The target was FAD synthetase 1, chloroplastic (RIBF1), from Arabidopsis thaliana.

Target sequence: AEGLSPVAGGIVALGKFDALHIGHRELAIQAARIGTPYLLSFVGLAEVLGWKPRAPIVAKCDRKRVLSSWASYCGNIAPVEFEIEFASVRHLNPQQFVEKLSRELRVCGVVAGENYRFGYRASGDASELVRLCKDFGISAYIINSVMDKNQVSVNTEEEDSKSKERGQVSSTRVRHALAAGDVRYVTELLGRPHRVISRTRTQDLTSKRGRISLQTSSLLNLPPGNGVYKACSLIVGDKHPISCKVIVDTSNLYIETEEERFHNSDESQEFQLLGIEFG

Starting minibinder sequence: SPELYDLVQEYMELAEELRKLAKETGDELLKQAAEKISEAIDLLTRAYEIDGGDWELLDLVFEAMQLLDEAKRLIEQAVKT

Co-folded model of the target and the binder:
């Protein structure tokens, strides 16, 4: 039945799109060169493991904004994210997963990185993806890894870190750069300033002498490490960004702005979303 | 995640205690249990750091849990002697 899947006829990028970093963007760019670009994301891994979810790098509510910003790279068509509950696919072997892509989701093609693994026990690799896609009549394109400029030139030494020797942009490097407070490096890896989203009680938006105090528990995604960040922007709703300094500590995030006319015009809502850009 | 980090720390402490006791008693089962816990810690550490997909992470965690089950059985055997 035609049109049963929102990704029917599209080119889906396969991978783990937690950071939406420049390597992930490259997959979307390549999908867009072939057809209508989608990102196929799995959700619910923490529930499968029985664990509390890890703080995401990109807040769920902020993902569409990030993908929309990729439209200029993707022939003016922003890639669309399609989510599948991981529990529904975790048991599929590689052939069964490609069959699902072809017959249930009706995708026209896939793009994946050269290190992509899939299927039960991670038993499928990129070459098996290509072979299986051919068998099921869908196109498959394997995309080379995007290299991290900061790591490639230092990998002439072999003693300390194998991850530095590989040189590829990765979510792990984003997490480490964030933990180190290196927001300039985070910007390079992500291709955009890192934006932290807070679900903030309206009463907590009351500035005292230009300072707003938020608990880190109100954050929807991973902040940078403890430190002082002088070149930040505060985004409230659709209003112009407000220049600010942000102080991050273990329990609190303090936002200091030179303007004390921080108005909360939407007083009827108990909670509001705040955006904080670092760098 | 904070829970994975805490879990890894708890198992690191257990493995160290088992190594100490194995050295003091000469108990080979406790030594083997400590080795299996150390292998599980390595897998869980990789799972925390890996950039791979959901299937890769699930596989690493599954393998680590099997090693921890084996260590539990070895400890139980050592106590029964």
């Amino acid at each position: 039945a035609e049109g049963l899947s929102p990704v029917a006829g599209g080119i889906v990028a396969l991978g783990k799109f937690d950071a939406l970093h420049i390597g992930h963007r490259e997959l979307a760019i390549q999908a867009a060169r072939i057809g209508t670009p989608y990102l196929l994301s799995f959700v619910g891994l923490a529930e499968v493991l029985g664990w509390k979810p890890r703080a995401p790098i990109v807040a769920k509510c902020d993902r569409k904004r990030v993908l929309s910003s990729w439209a200029s790279y993707c022939g003016n068509i922003a890639p669309v994210e399609f989510e599948i509950e991981f529990a529904s696919v975790r048991h599929l072997n590689p052939q069964q997963f490609v069959e699902k892509l072809s017959r249930e989701l009706r995708v026209c093609g896939v793009v994946a990185g050269e290190n992509y693994r899939f299927g039960y026990r991670a038993s499928g690799d990129a070459s098996e993806l290509v072979r299986l896609c051919k068998d099921f009549g869908i196109s498959a394109y394997i995309i080379n890894s995007v290299m991290d400029k900061n790591q490639v030139s230092v990998n002439t030494e072999e003693e300390d870190s194998k991850s530095k020797e590989r040189g590829q942009v990765s979510s792990t490097r984003v997490r480490h750069a964030l933990a180190a407070g290196d927001v300039r490096y985070v910007t390079e890896l992500l291709g955009r300033p890192h934006r932290v989203i807070s679900r903030t009680r309206t009463q907590d938006l009351t500035s005292k002498r230009g300072r707003i105090s938020l608990q880190t528990s109100s954050l929807l995604n991973l902040p940078p490490g403890n430190g002082v960040y002088k070149a930040c922007s505060l985004i409230v709703g659709d209003k112009h960004p407000i220049s600010c300094k942000v102080i991050v500590d273990t329990s609190n995030l303090y936002i200091e702005t030179e303007e004390e006319r921080f108005h909360n015009s939407d007083e009827s809502q108990e909670f509001q979303l705040l955006g904080i850009e670092f760098g | 995640s904070p829970e994975l980090y805490d879990l890894v720390q708890e198992y690191m402490e257990l493995a160290e205690e088992l190594r100490k006791l194995a050295k003091e008693t000469g108990d080979e089962l406790l030594k083997q249990a400590a080795e299996k816990i150390s292998e599980a810690i390595d897998l869980l550490t990789r799972a925390y750091e890996i950039d791979g997909g959901d299937w890769e992470l699930l596989d690493l965690v599954f393998e680590a849990m099997q090693l921890l089950d084996e260590a539990k059985r070895l400890i139980e055997q050592a106590v029964k002697t």

All structures and outcomes described here were predicted by computation, and none was measured.

The first variant changed binder tyrosine 5 to arginine and valine 61 to isoleucine, and computed binding stayed about level. Position 5 made no lasting target contact with either side chain. Ile61 lay against target Leu49 and Trp51 just as valine had, suggesting that this hydrophobic patch tolerated the extra carbon. The starting design remained the running best.

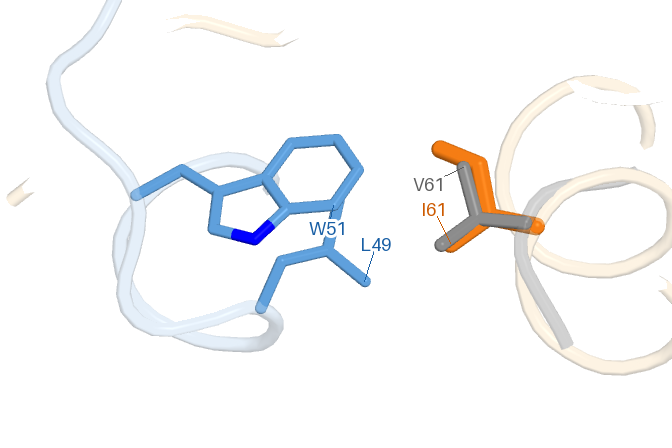
Valine 61 to isoleucine, with the old side chain in gray, the new one in orange and target Leu49 and Trp51 in blue. Throughout, dashed lines are the polar contacts of just the one model drawn; the text follows the consensus of the predictions, so the two can differ.

Swapping binder phenylalanine 62 to glutamate gave a predicted gain. The ring had rested against target Arg121, whereas the carboxylate formed a salt bridge with target Arg90. Binder Trp55 also gained a hydrogen bond to the backbone of target Val89, so both charge pairing and a better-seated tryptophan may have contributed. This variant became the running best.

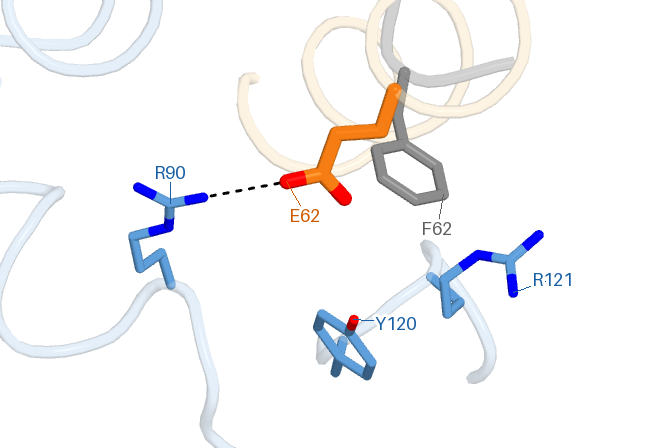
Phenylalanine 62 to glutamate, with target Arg90, Tyr120 and Arg121.

Changing binder tyrosine 5 to arginine, glycine 53 to serine and glutamate 62 to phenylalanine was predicted to be harmless but no improvement. Ser53 hydrogen-bonded to the backbone of target Arg117, while Phe62 exchanged the salt bridge for contact with target Arg121. These effects may have cancelled, and the swaps were not kept.

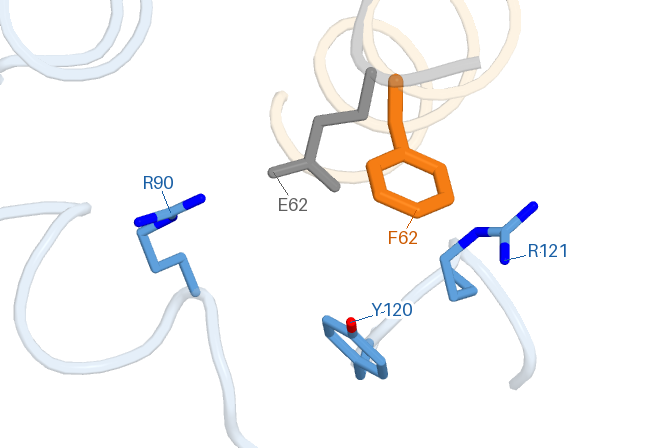
Glutamate 62 to phenylalanine, with target Arg90, Tyr120 and Arg121.

A variant changing binder leucine 4 to tryptophan, aspartate 54 to phenylalanine and tryptophan 55 to leucine brought a large predicted loss and was discarded. The binder could no longer be placed reliably. Previously, Leu4 had touched target Trp51, Asp54 had paired with target Lys16, and Trp55 had filled a pocket that included target Phe42, Phe86, Phe97 and Phe118. Losing the charge pair or shrinking the aromatic anchor could explain the result, but no swap was isolated.

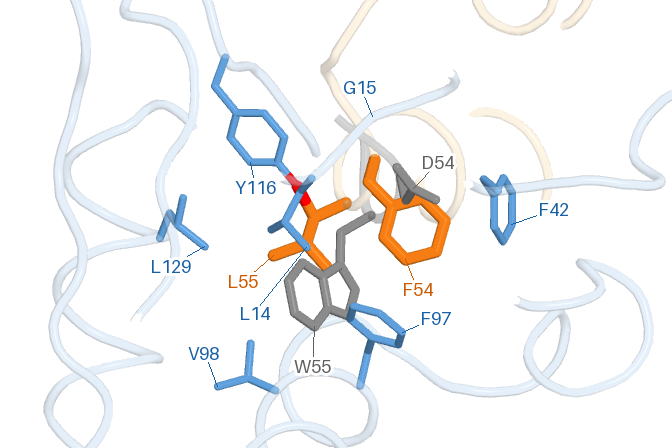
Tryptophan 55 to leucine and aspartate 54 to phenylalanine, with the old binder laid onto the new pose near target Phe42, Phe97 and Tyr116.

The modelled interaction hardly changed on swapping binder tyrosine 5 to arginine and leucine 58 to phenylalanine. The larger ring retained leucine's contacts with target Phe86 and Arg90 and reached Val48, Leu49 and Tyr120. Binder Glu62, however, traded its salt bridge for a hydrogen bond to target Tyr120, perhaps offsetting the added packing. The running best stood.

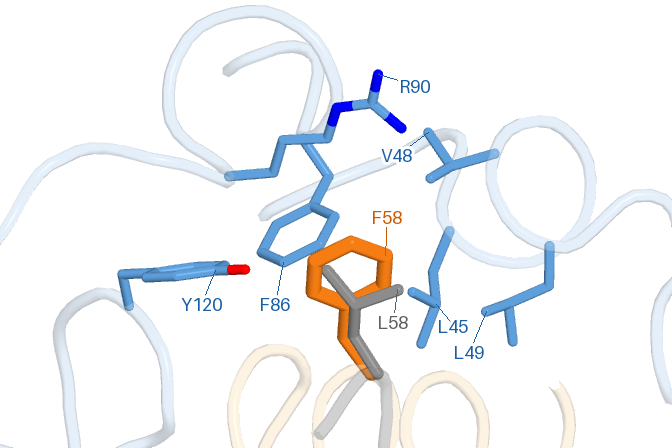
Leucine 58 to phenylalanine, among target Val48, Leu49, Phe86, Arg90 and Tyr120.

When binder tyrosine 5 to arginine and leucine 58 to phenylalanine were joined by glutamate 62 to tyrosine, computed binding went down. Tyr62 only grazed target Tyr120, and binder Trp55 lost contact with target Phe97 and its hydrogen bonds to the Val89 and Arg90 backbone. This rejected variant differed from the preceding one only at position 62, implicating the tyrosine, at least alongside Phe58.

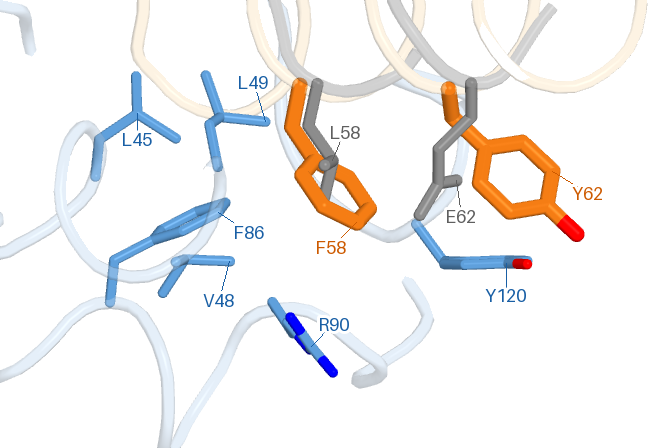
Leucine 58 to phenylalanine and glutamate 62 to tyrosine, with target Phe86, Arg90 and Tyr120.

Swapping binder tyrosine 5 to arginine, leucine 58 to isoleucine and glutamate 62 to phenylalanine was predicted to be harmful. Ile58 touched target Leu49 and Phe86 but no longer Arg90, which now met the binder's Phe62 ring in place of a carboxylate. Isoleucine branches closer to the backbone than leucine and may have fitted this site less well. Nothing was carried forward.

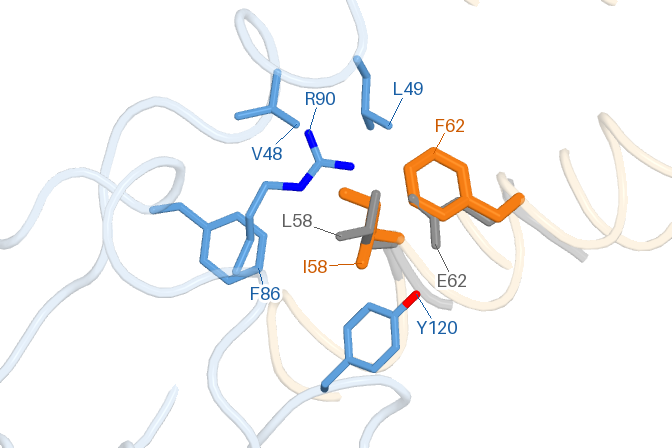
Leucine 58 to isoleucine and glutamate 62 to phenylalanine, with target Leu49, Phe86 and Arg90.

Binder tyrosine 5 to arginine, leucine 57 to isoleucine and glutamate 62 to phenylalanine together yielded a slight predicted gain. Ile57 touched target Leu45 as leucine had, and Phe62 lay against target Arg121 at the cost of the Arg90 salt bridge, so the contacts did not explain the gain. Comparison with the preceding variant suggested that isoleucine suited position 57 better than 58. All three swaps entered the running best.

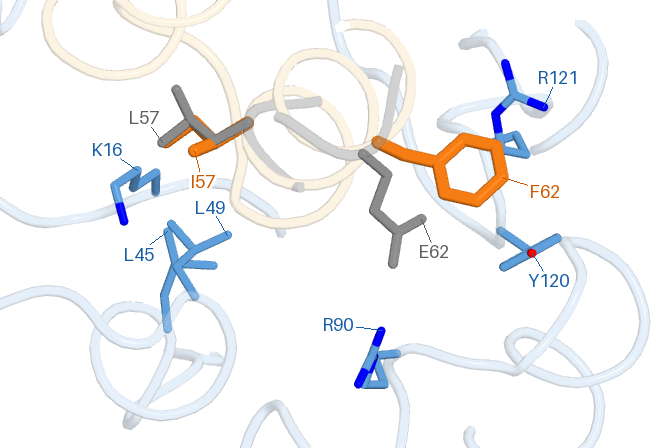
Leucine 57 to isoleucine and glutamate 62 to phenylalanine, with target Leu45, Arg90 and Arg121.

Changing binder serine 1 to lysine and valine 61 to alanine left computed binding about the same. Lys1 lay along target Trp51 and Lys52, where serine had only brushed Lys52, but the smaller Ala61 lost target Leu49. Added contact at one site may have balanced the loss at the other, and neither swap was retained.

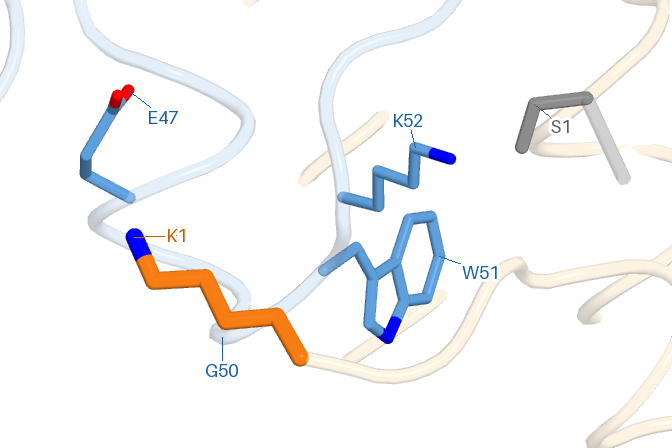
Serine 1 to lysine, with the old binder laid onto the new pose beside target Trp51 and Lys52.

With the single swap of binder glycine 53 to threonine, the modelled interaction got stronger. Glycine had scarcely reached target Lys16, whereas threonine nestled against target Tyr116 and hydrogen-bonded to the Arg117 backbone. Binder Ile57 also gained contact with target Lys16. Serine had made a similar hydrogen bond, so threonine's methyl group may have added useful packing, although serine was tested only among other swaps. Thr53 was carried forward.

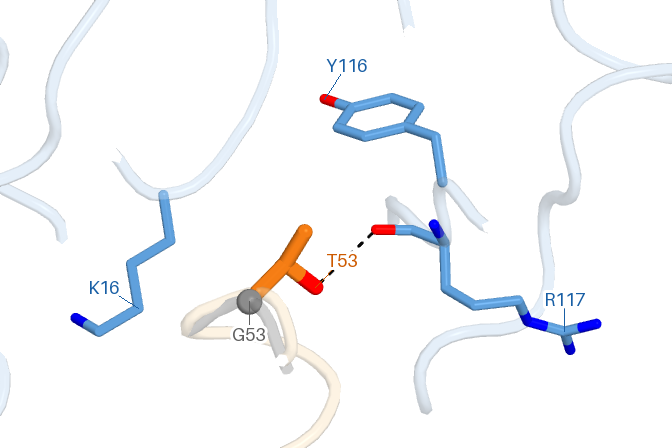
Glycine 53 to threonine, with target Lys16, Tyr116 and Arg117.

Swapping binder threonine 53 to glycine, isoleucine 57 to leucine and leucine 58 to methionine sent computed binding sharply down. Gly53 gave up the contacts with target Tyr116 and Arg117, Leu57 lost target Lys16, and Met58 touched target Leu49 instead of Val48. Removing threonine probably accounted for part of the loss, and the running best was unchanged.

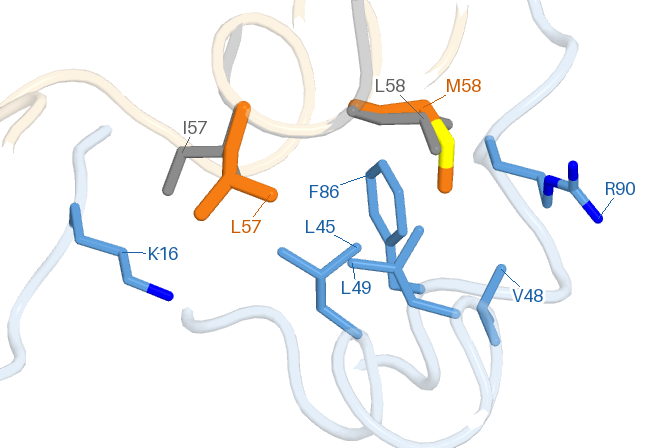
Leucine 58 to methionine and isoleucine 57 to leucine, with target Lys16, Leu45, Val48 and Leu49.

Binder threonine 53 to glycine and isoleucine 57 to leucine, this time with phenylalanine 62 to glutamate, produced a predicted loss and were dropped. The salt bridge to target Arg90 returned, but the threonine contacts disappeared and binder Tyr48 let go of target Arg54. The loss was milder than in the preceding variant, which could reflect help from Glu62, a cost of Met58, or both.

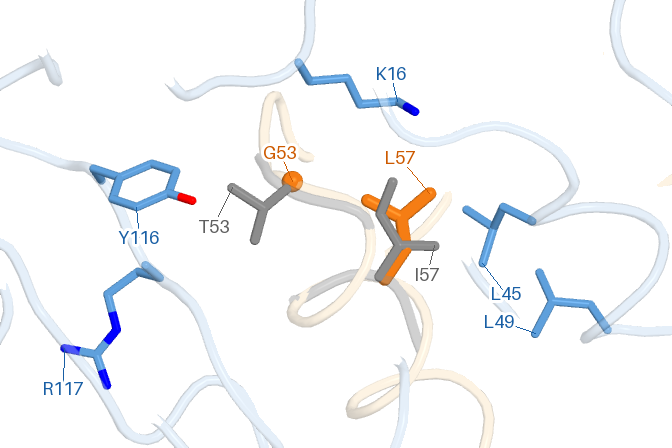
Isoleucine 57 to leucine and threonine 53 to glycine, with target Lys16, Leu45, Tyr116 and Arg117.

Changing binder serine 1 to arginine, glutamate 63 to glutamine and methionine 65 to glutamate was predicted to be helpful. Arg1 kept serine's contacts with target Trp51 and Lys52 and extended to Gly50. Gln63 just skimmed target Arg121, and position 65 made no lasting contact before or after. The longer terminal side chain was a plausible contributor, though its effect was not isolated. This variant became the running best.

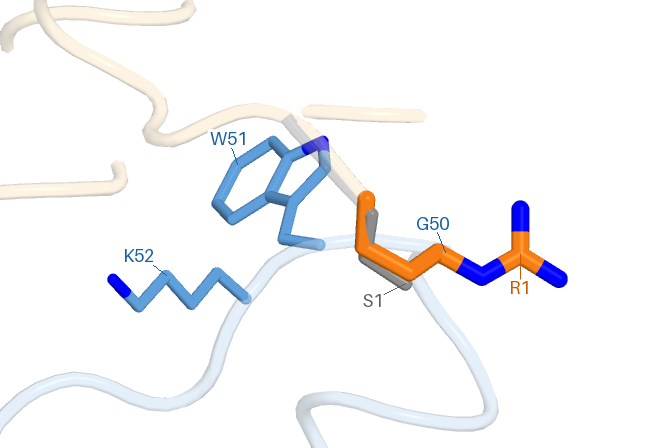
Serine 1 to arginine, along target Gly50, Trp51 and Lys52.

After binder aspartate 51 to threonine, the modelled interaction got weaker. Aspartate had touched target Ser170 and Ser171 and hydrogen-bonded to the Ser171 backbone. Threonine stayed beside Ser170 but bonded to target Thr172 instead. A carboxylate may better suit this start of a target helix, where backbone amides tend to be exposed. Asp51 was retained.

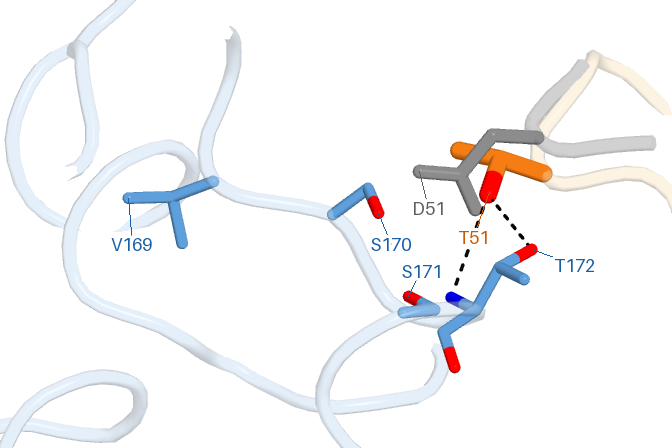
Aspartate 51 to threonine, with target Ser170, Ser171 and Thr172.

Swapping binder glutamate 3 to serine was predicted to be harmless. The salt bridge to target Lys52 gave way to a marginal contact, suggesting that this charge pair contributed little, as is common for ones exposed to water. The running best kept Glu3.

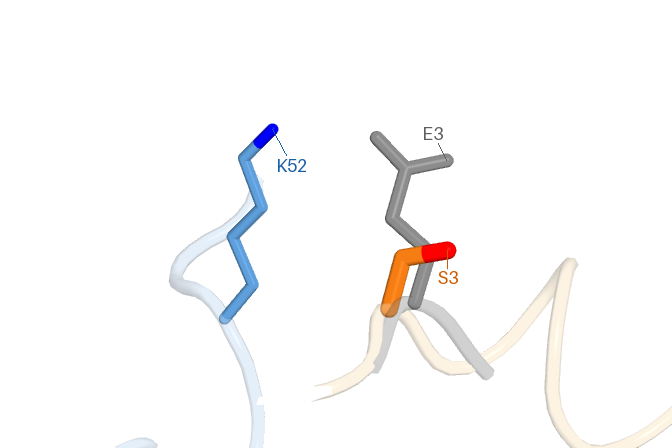
Glutamate 3 to serine, beside target Lys52.

With binder phenylalanine 62 to methionine and glutamine 66 to glutamate, computed binding went up slightly. The flexible Met62 maintained contact with target Arg121 and also reached Tyr120. Glu66 formed a salt bridge with that arginine, where glutamine had made no steady contact. Either swap could have helped, and both were kept.

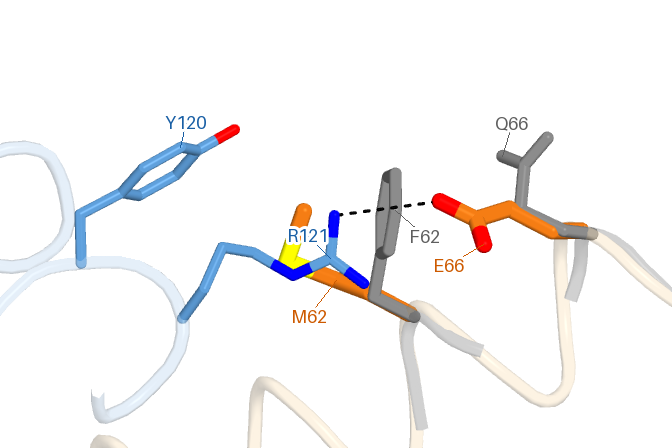
Phenylalanine 62 to methionine and glutamine 66 to glutamate, with target Tyr120 and Arg121.

This last variant was the best overall, with a confidently modelled interface and a large predicted gain over the start. It carried the new binder residues Arg1, Arg5, Thr53, Ile57, Met62, Gln63, Glu65 and Glu66.

Final sequence: RPELRDLVQEYMELAEELRKLAKETGDELLKQAAEKISEAIDLLTRAYEIDGTDWEILDLVMQAEELLDEAKRLIEQAVKT

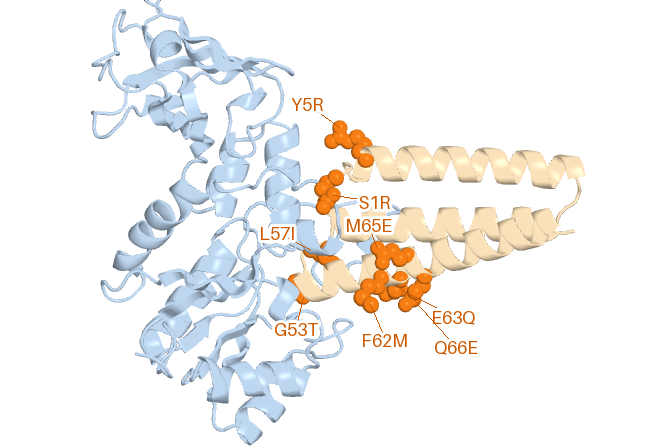
The final complex, with the target in pale blue, the binder in pale orange and side chains that differ from the start as orange spheres.

Overall, the predictions favored an interface carried by the binder's third helix and the loop before it. At its center, Trp55 filled the target's phenylalanine-rich pocket and Asp54 paired with target Lys16. Single swaps supported a carboxylate at binder position 51, facing the target Ser171 backbone, and threonine at 53, against target Tyr116 and Arg117. Aliphatic binder residues Ile57, Leu58 and Val61 covered target Leu45, Val48, Leu49 and Trp51. With less certain individual credit, the predictions also favored arginine at binder position 1, and Met62 with acidic Asp59 and Glu66 around target Arg121. Binder position 62 accommodated glutamate and phenylalanine as well.

The predictions disfavored glycine at binder position 53, threonine at 51, tyrosine at 62 alongside Phe58, and replacing Leu4, Asp54 and Trp55 together. Leucine remained the safest choice at 58, where phenylalanine brought no predicted gain and isoleucine and methionine appeared only in variants with weaker computed binding.